Mutations in an antibody Fv modelled against the thiamine biosynthesis protein ThiS

The Fv covered a surface of ThiS from Bacillota formed by several strands and their adjoining loops, where exposed hydrophobic side chains lay beside charged and polar ones. All structures were computed, and each effect came from comparing modelled interfaces, not from measurement.

Target sequence: MIKVNGLKIEFKHGMTVADALKSAGKSPDSMTLVVLDGKLLPCGQPYKDSLADGSEIRLLPIVSGG

Starting design: VH: QVQLVESGGGVVQPGRSLRLSCAASGFTVSDYFMHWVRQTPDRGLEWVAIIFHNGNIKFYADSVKGRFTISRDNYKNTLYLQMNSLRAEDTAVYFCARESRPGIIGLGLAYWGQGTLVTVSS VL: DIQMTQSPSTLSASVGDRVTITCRASQSVDDYLAWYQQKPGKAPKLLIYKASNLQTGVPSRFSGSGSGTEFTLTISGLQPDDFVTYYCLQVMELATFGQGTKVEIK

Predicted complex (target, then binder):
Amino acid sequence: MIKVNGLKIEFKHGMTVADALKSAGKSPDSMTLVVLDGKLLPCGQPYKDSLADGSEIRLLPIVSGG
Amino acid sequence: QVQLVESGGGVVQPGRSLRLSCAASGFTVSDYFMHWVRQTPDRGLEWVAIIFHNGNIKFYADSVKGRFTISRDNYKNTLYLQMNSLRAEDTAVYFCARESRPGIIGLGLAYWGQGTLVTVSS
Amino acid sequence: DIQMTQSPSTLSASVGDRVTITCRASQSVDDYLAWYQQKPGKAPKLLIYKASNLQTGVPSRFSGSGSGTEFTLTISGLQPDDFVTYYCLQVMELATFGQGTKVEIK
């Protein structure tokens, strides 16, 4: 299982951060930080980073995030 | 060996400014997400600010946004909190705190300084 | 903005008691929840991270449970040093502390 802001997504081999975000109904813009397993990913890129089973993704909005 | 030491607290009038320092030893401050947290007897612990390990991304509690600035000096291995337009409700003990692992956010604040007292009164 | 509501505010107990402190989040924080202990005049000490993981060096009488919006810290067999204040902290989205729970001798 993958988590996106705590939402569980089925893991498939070869799955990327972008795939998980799409499955979670998320489309991060340039005002959203993407944190993979506690590490900040570079902003404004296609998020082709590979996932492992059990990966956790959090989204932090840059503006007024709380 | 990990040590955080806050300084720069004192008594100031409302509307004035103070800069707090947090001298770090036993680790490199720019490798970690670093935080400021404050405490009063009646309101308990309140998170104040974070600076990301890359140094370019910062977030603040709504209560201090626009008035406080978190920063660091990597040469001095020191974290700062610039506090402008101080109000009576900013009276608190201020702690700096470090995340558990380098470059990781979300495991909690494992290392803390001893705190420095800021009193804002007329 | 995620708000954390901690209860009770004050808890009276005796040495040896089992006590439970509750923390509620205004929206899901999954398991990104930590518990802290704070003795008077000292900095907070991390007890539990990721809702249920015991920090190294913390006695096994402390345990954490929960996920989503409801969390508990349980102290099984209170010791004299445990009559201090406890805080929860969400770290899903930045950081927010609960209001604290003071554990006092009955």

Numbering is sequential along each chain. Binder residues are marked VH or VL, and unmarked residues belong to the target. At the start, CDR-H2 packed against Leu33, Leu40 and Ile62, CDR-H3 lay along Gly38 and Lys39, and the VL loops met Lys3, Asn5, Gly6 and Glu56. Both chains contacted Arg58.

Versus the starting design, VH Phe59→Lys was predicted to bind worse. The CDR-H2 phenylalanine had packed against Leu33 and Ile62, whereas lysine instead formed a hydrogen bond to the backbone of Pro61. That bond apparently did not repay the loss of hydrophobic packing, and the starting design was kept.

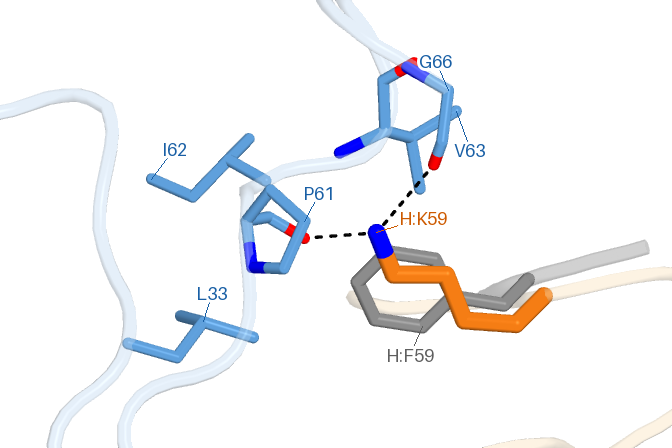
VH Phe59→Lys with target Leu33, Pro61, Ile62, Val63 and Gly66, showing the old side chain in gray, the new one in orange and target residues in blue. Only one of the repeated predictions is pictured each time, with dashes for its possible hydrogen bonds; only those that persist from model to model count as bonds in the text.

Judged against the starting design, VH Phe59→Leu/Ile105→Asn with VL Lys50→Arg/Glu93→Phe conferred improved predicted binding. VH Leu59 kept the packing on Ile62, though not on Leu33. In CDR-H3, VH Asn105 preserved the backbone hydrogen bonds to Gly38 and Arg58 and added a side-chain bond to Arg58, which isoleucine cannot make. VL Arg50 maintained the CDR-L2 salt bridge with Glu56. In CDR-L3, VL Glu93 had only grazed Leu60 and Pro61, while phenylalanine packed against Asn5 and Leu60. The new hydrogen bond and packing were both plausible contributors, but no mutation was tested alone. All four were carried forward.

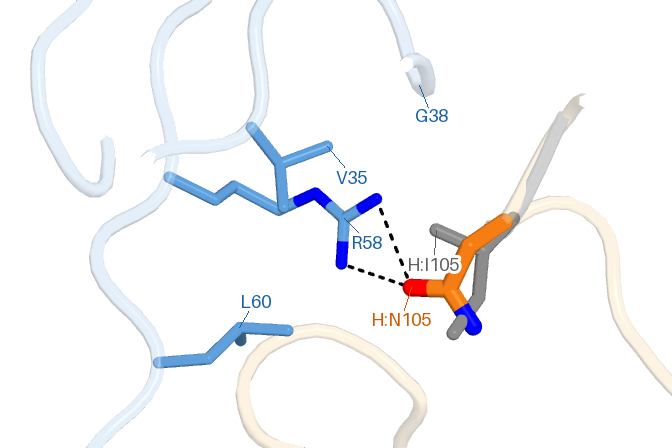
VH Ile105→Asn with target Val35, Gly38, Arg58 and Leu60.

When the best design so far was given VL Tyr32→Leu, it was expected to bind far worse. This CDR-L1 tyrosine had hydrogen-bonded to Glu56 and packed against Arg58. Leucine has neither a hydroxyl nor a flat ring, which may explain the loss, although the variant could not be placed reliably on the target. Tyrosine was retained.

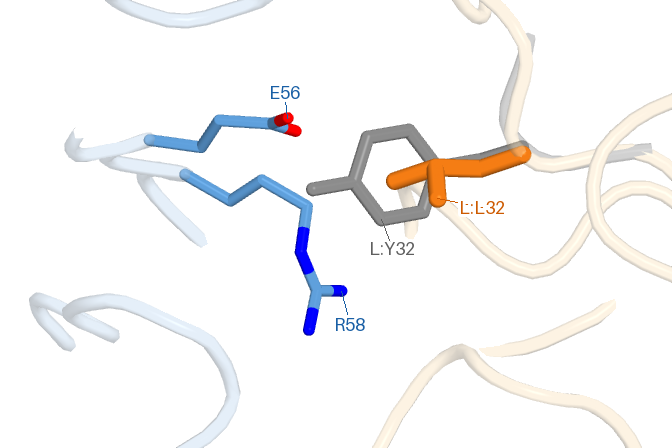
VL Tyr32→Leu laid onto the earlier design's pose, with target Glu56 and Arg58.

Predicted binding after VH His53→Asp/Ser100→Leu was improved over the best design so far. Neither position, in CDR-H2 and CDR-H3 respectively, touched the target consistently before or after mutation, so the contacts did not explain the gain. An indirect effect on loop shape was possible. Both mutations were carried forward.

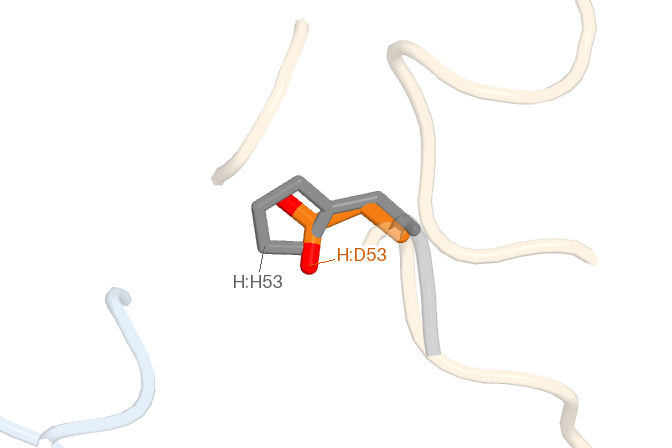
VH His53→Asp, with no target residue near enough to be drawn.

Versus the best design so far, VL Asp31→Glu was predicted to bind about equally well. The CDR-L1 aspartate had sat close to the like-charged Glu56, while the longer glutamate only brushed Lys3. Any relief of repulsion seemed too small to matter, and the mutation was not adopted.

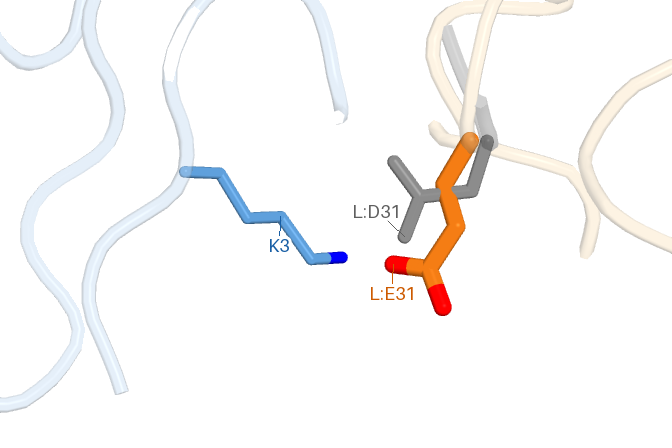
VL Asp31→Glu with target Lys3.

Judged against the best design so far, VH Asn105→His with VL Met92→Tyr greatly diminished modelled binding. Histidine reproduced the hydrogen bonds to Gly38 and Arg58. In CDR-L3, VL Tyr92 kept the methionine's packing and backbone bond with Arg58, but hydrogen-bonded to Asn5 instead of packing on it. Elsewhere, VL Phe93 gained contact with Pro61, while VH Leu59 lost Ile62 and VL Asp30 lost its packing on Lys3 and Gly6. The bulkier rings may have shifted the Fv on the target, though their effects could not be separated. Neither was kept.

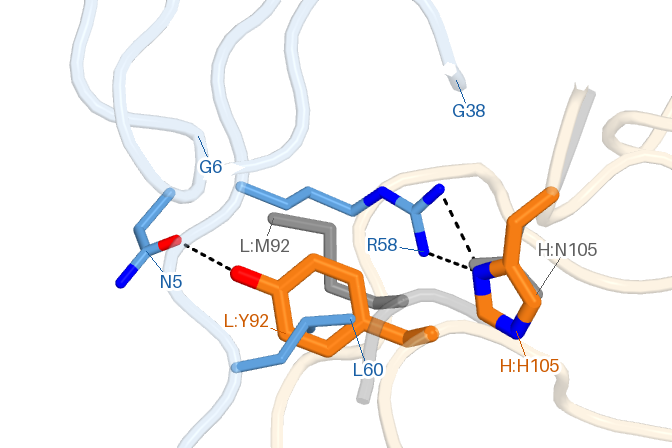
VL Met92→Tyr and VH Asn105→His with target Asn5, Gly6, Gly38, Arg58 and Leu60.

Given VH Leu59→Phe and VL Tyr32→Ala, the binder was expected to bind far worse than the best design so far. The restored phenylalanine packed on Leu33 as well as Ile62, but alanine made no lasting contact in place of the tyrosine's interactions with Glu56 and Arg58. In view of the earlier leucine variant at VL position 32, removal of the tyrosine was the likelier cause. The pair was discarded.

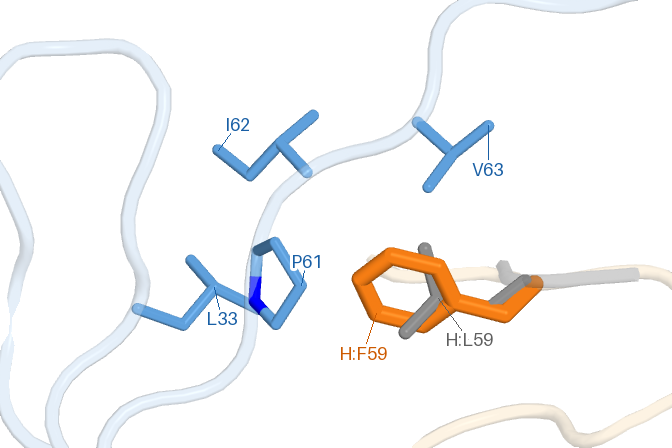
VH Leu59→Phe with target Leu33, Pro61, Ile62 and Val63.

Computed binding after VH Ile57→Leu/Asn105→Thr with VL Tyr32→Leu/Phe93→Leu was sharply reduced relative to the best design so far. VH Leu57 extended its CDR-H2 packing from Leu33 to include Leu40. VH Thr105 kept the backbone bonds but lacked the side-chain bond to Arg58. VL Leu32 packed on Arg58 without bonding to Glu56, and VL Leu93 gave up Asn5 for marginal contact with Leu59 and Leu60. The lost hydrogen bonds probably outweighed the added packing, although the tyrosine replacement might have sufficed alone. None of the four was retained.

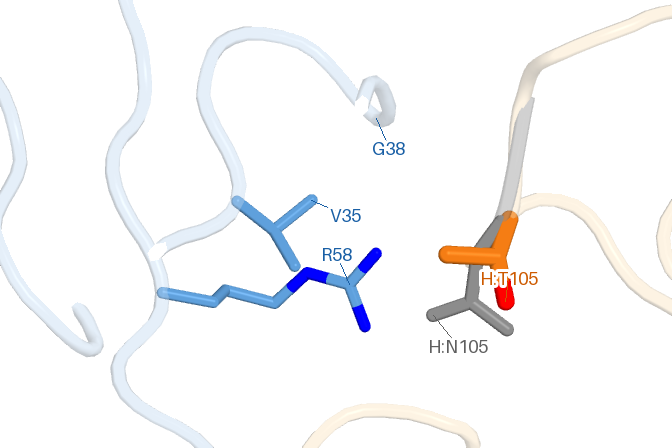
VH Asn105→Thr with target Val35, Gly38 and Arg58.

Versus the best design so far, VL Tyr32→Gln was predicted to bind far worse. Glutamine can donate hydrogen bonds, yet no dependable pose emerged to show it taking over the contacts with Glu56 and Arg58. Polarity alone appeared insufficient, suggesting that the ring mattered for packing or for positioning the hydroxyl. Tyrosine stayed in place.

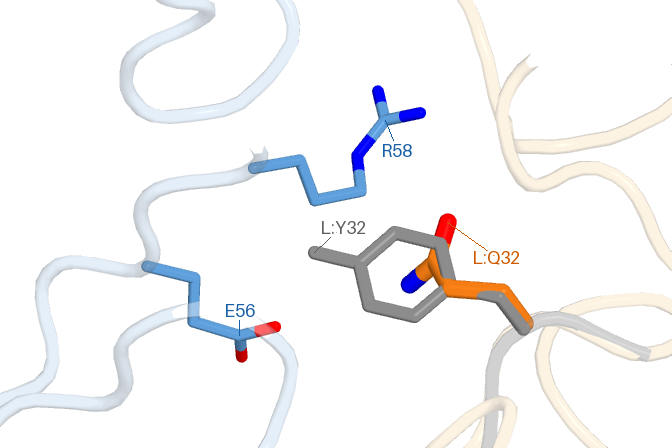
VL Tyr32→Gln superimposed on the earlier design's pose, with target Glu56 and Arg58.

Judged against the best design so far, VL Asp30→Tyr conferred greatly diminished predicted binding. The CDR-L1 aspartate had packed on Lys3 and Gly6 and formed a salt bridge with Lys3, despite lying near Glu56. Tyrosine packed on Asn5 and Gly6 and hydrogen-bonded to the Asn5 backbone, while VL Phe93 lost its own contact with Asn5. The salt bridge and that packing were apparently worth more than the new contacts, and aspartate was kept.

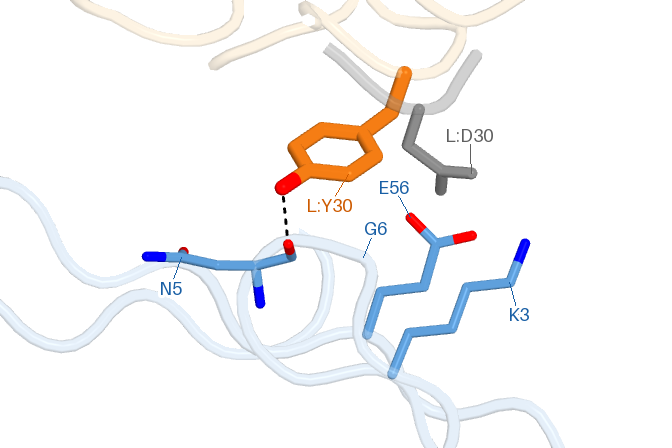
VL Asp30→Tyr with target Lys3, Asn5, Gly6 and Glu56.

With VH Gly103→Asp and VL Arg50→Tyr, the binder was expected to bind far worse than the best design so far. The CDR-H3 glycine had only skimmed Gly38 and Lys39, and the arginine had paired with Glu56. The variant's pose was too uncertain to assign new contacts. Tyrosine cannot form a salt bridge, and replacing glycine may have constrained the loop, so either mutation could have been responsible. Both were dropped.

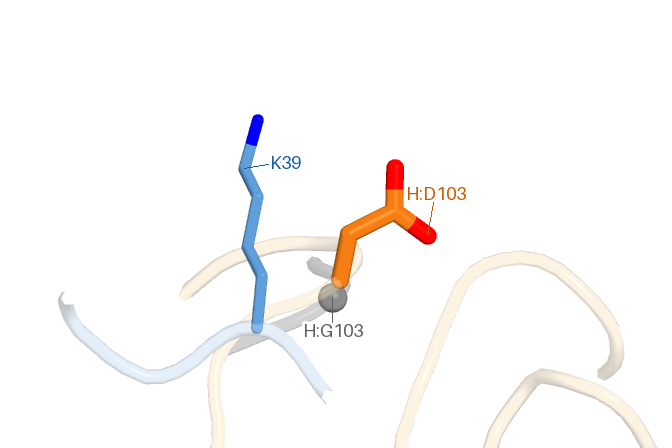
VH Gly103→Asp with target Lys39.

Modelled binding after VH Gly103→Arg with VL Met92→Ser fell far below that of the best design so far. Arginine, like glycine, made only glancing contact with Gly38 and Lys39. Serine kept the backbone bond to Arg58 but lost the methionine's packing on Asn5 and Arg58, and VL Phe93 moved from Asn5 to Leu60 and Pro61. The short serine probably left this region underfilled, though a cost from replacing glycine could not be excluded. Neither mutation was adopted.

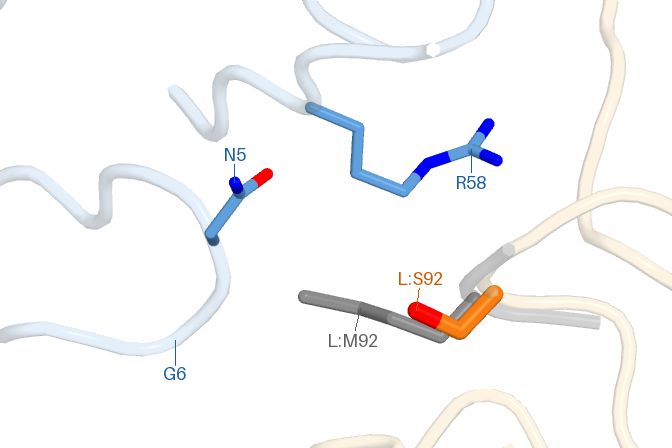
VL Met92→Ser with target Asn5, Gly6 and Arg58.

Versus the best design so far, VH Gly103→Ala/Gly106→Asp was predicted to bind far worse. Alanine remained at the fringe of Gly38 and Lys39. VH Gly106 had lightly touched Arg58, whereas aspartate packed on Gly38 with no salt bridge to Arg58. These contacts did not account for so large a loss. CDR-H3 may have needed the backbone freedom of one or both glycines, which were retained.

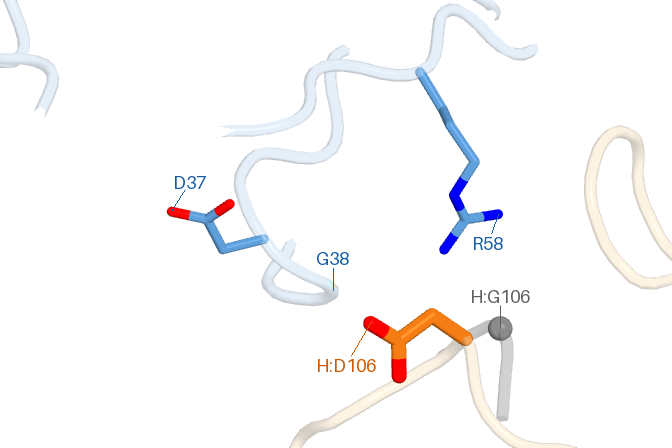
VH Gly106→Asp with target Asp37, Gly38 and Arg58.

Judged against the best design so far, which now carried VH Asp53 and VH Leu100, VL Tyr32→Leu greatly diminished predicted binding. As before, no trustworthy pose was obtained. The intervening VH mutations did not appear to make the tyrosine's contacts with Glu56 and Arg58 dispensable, and it was kept.

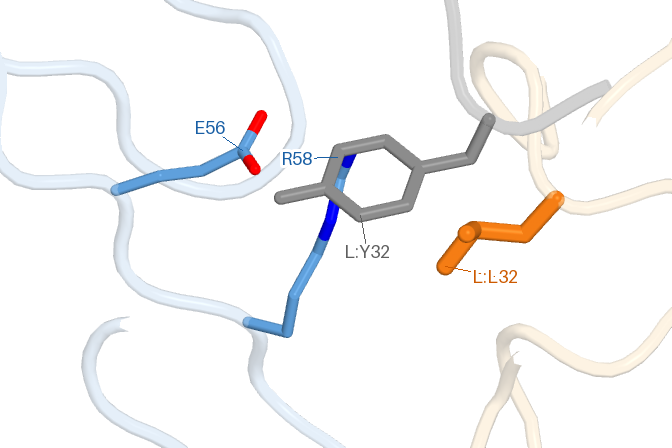
VL Tyr32→Leu with target Glu56 and Arg58.

When the best design so far was given VH Phe33→Val, it was expected to bind better. The CDR-H1 phenylalanine had made only slight contact with Gly38, and valine made no steady contact. In CDR-H2, however, VH Ile57 gained packing on Leu40 and VH Leu59 on Leu33, while VH Phe52 lost Leu33. Removing the ring may have let that loop settle more favorably on the hydrophobic patch. The mutation was carried forward.

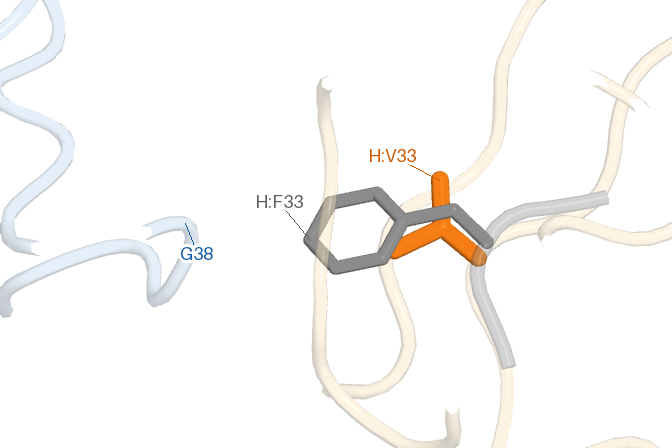
VH Phe33→Val with target Gly38.

This variant was the best overall, with a confidently modelled interface and far better predicted binding than the starting design. It combined VH Phe33→Val/His53→Asp/Phe59→Leu/Ser100→Leu/Ile105→Asn with VL Lys50→Arg/Glu93→Phe.

Final design: VH: QVQLVESGGGVVQPGRSLRLSCAASGFTVSDYVMHWVRQTPDRGLEWVAIIFDNGNIKLYADSVKGRFTISRDNYKNTLYLQMNSLRAEDTAVYFCARELRPGINGLGLAYWGQGTLVTVSS VL: DIQMTQSPSTLSASVGDRVTITCRASQSVDDYLAWYQQKPGKAPKLLIYRASNLQTGVPSRFSGSGSGTEFTLTISGLQPDDFVTYYCLQVMFLATFGQGTKVEIK

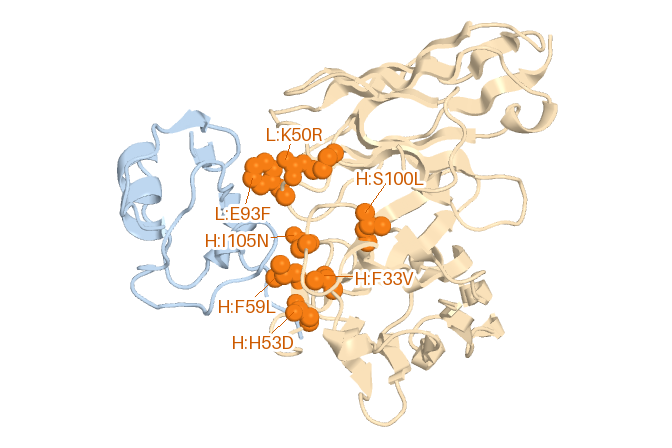
The whole final complex, with the target in pale blue, the binder in pale orange and side chains differing from the start as orange spheres.

The predictions favored a binder that surrounded Arg58 and Glu56. Tyrosine at VL 32 engaged both, supported by a positive side chain at VL 50 for Glu56 and, for Arg58, a hydrogen-bonding side chain at VH 105 and backbone bonds from CDR-H3 and CDR-L3. They also favored an acid at VL 30 opposite Lys3, methionine and phenylalanine at VL 92 and 93 against Asn5, and hydrophobic side chains at VH 52, 57 and 59 over Leu33, Leu40 and Ile62. Valine was preferred to phenylalanine at neighboring VH 33.

The predictions argued most consistently against replacing VL Tyr32, and also against lysine at VH 59 and tyrosine at VL 30. Replacing VL Met92, VL Arg50 or the glycines at VH 103 and 106 was disfavored with less certainty, because those mutations were only tested in combinations.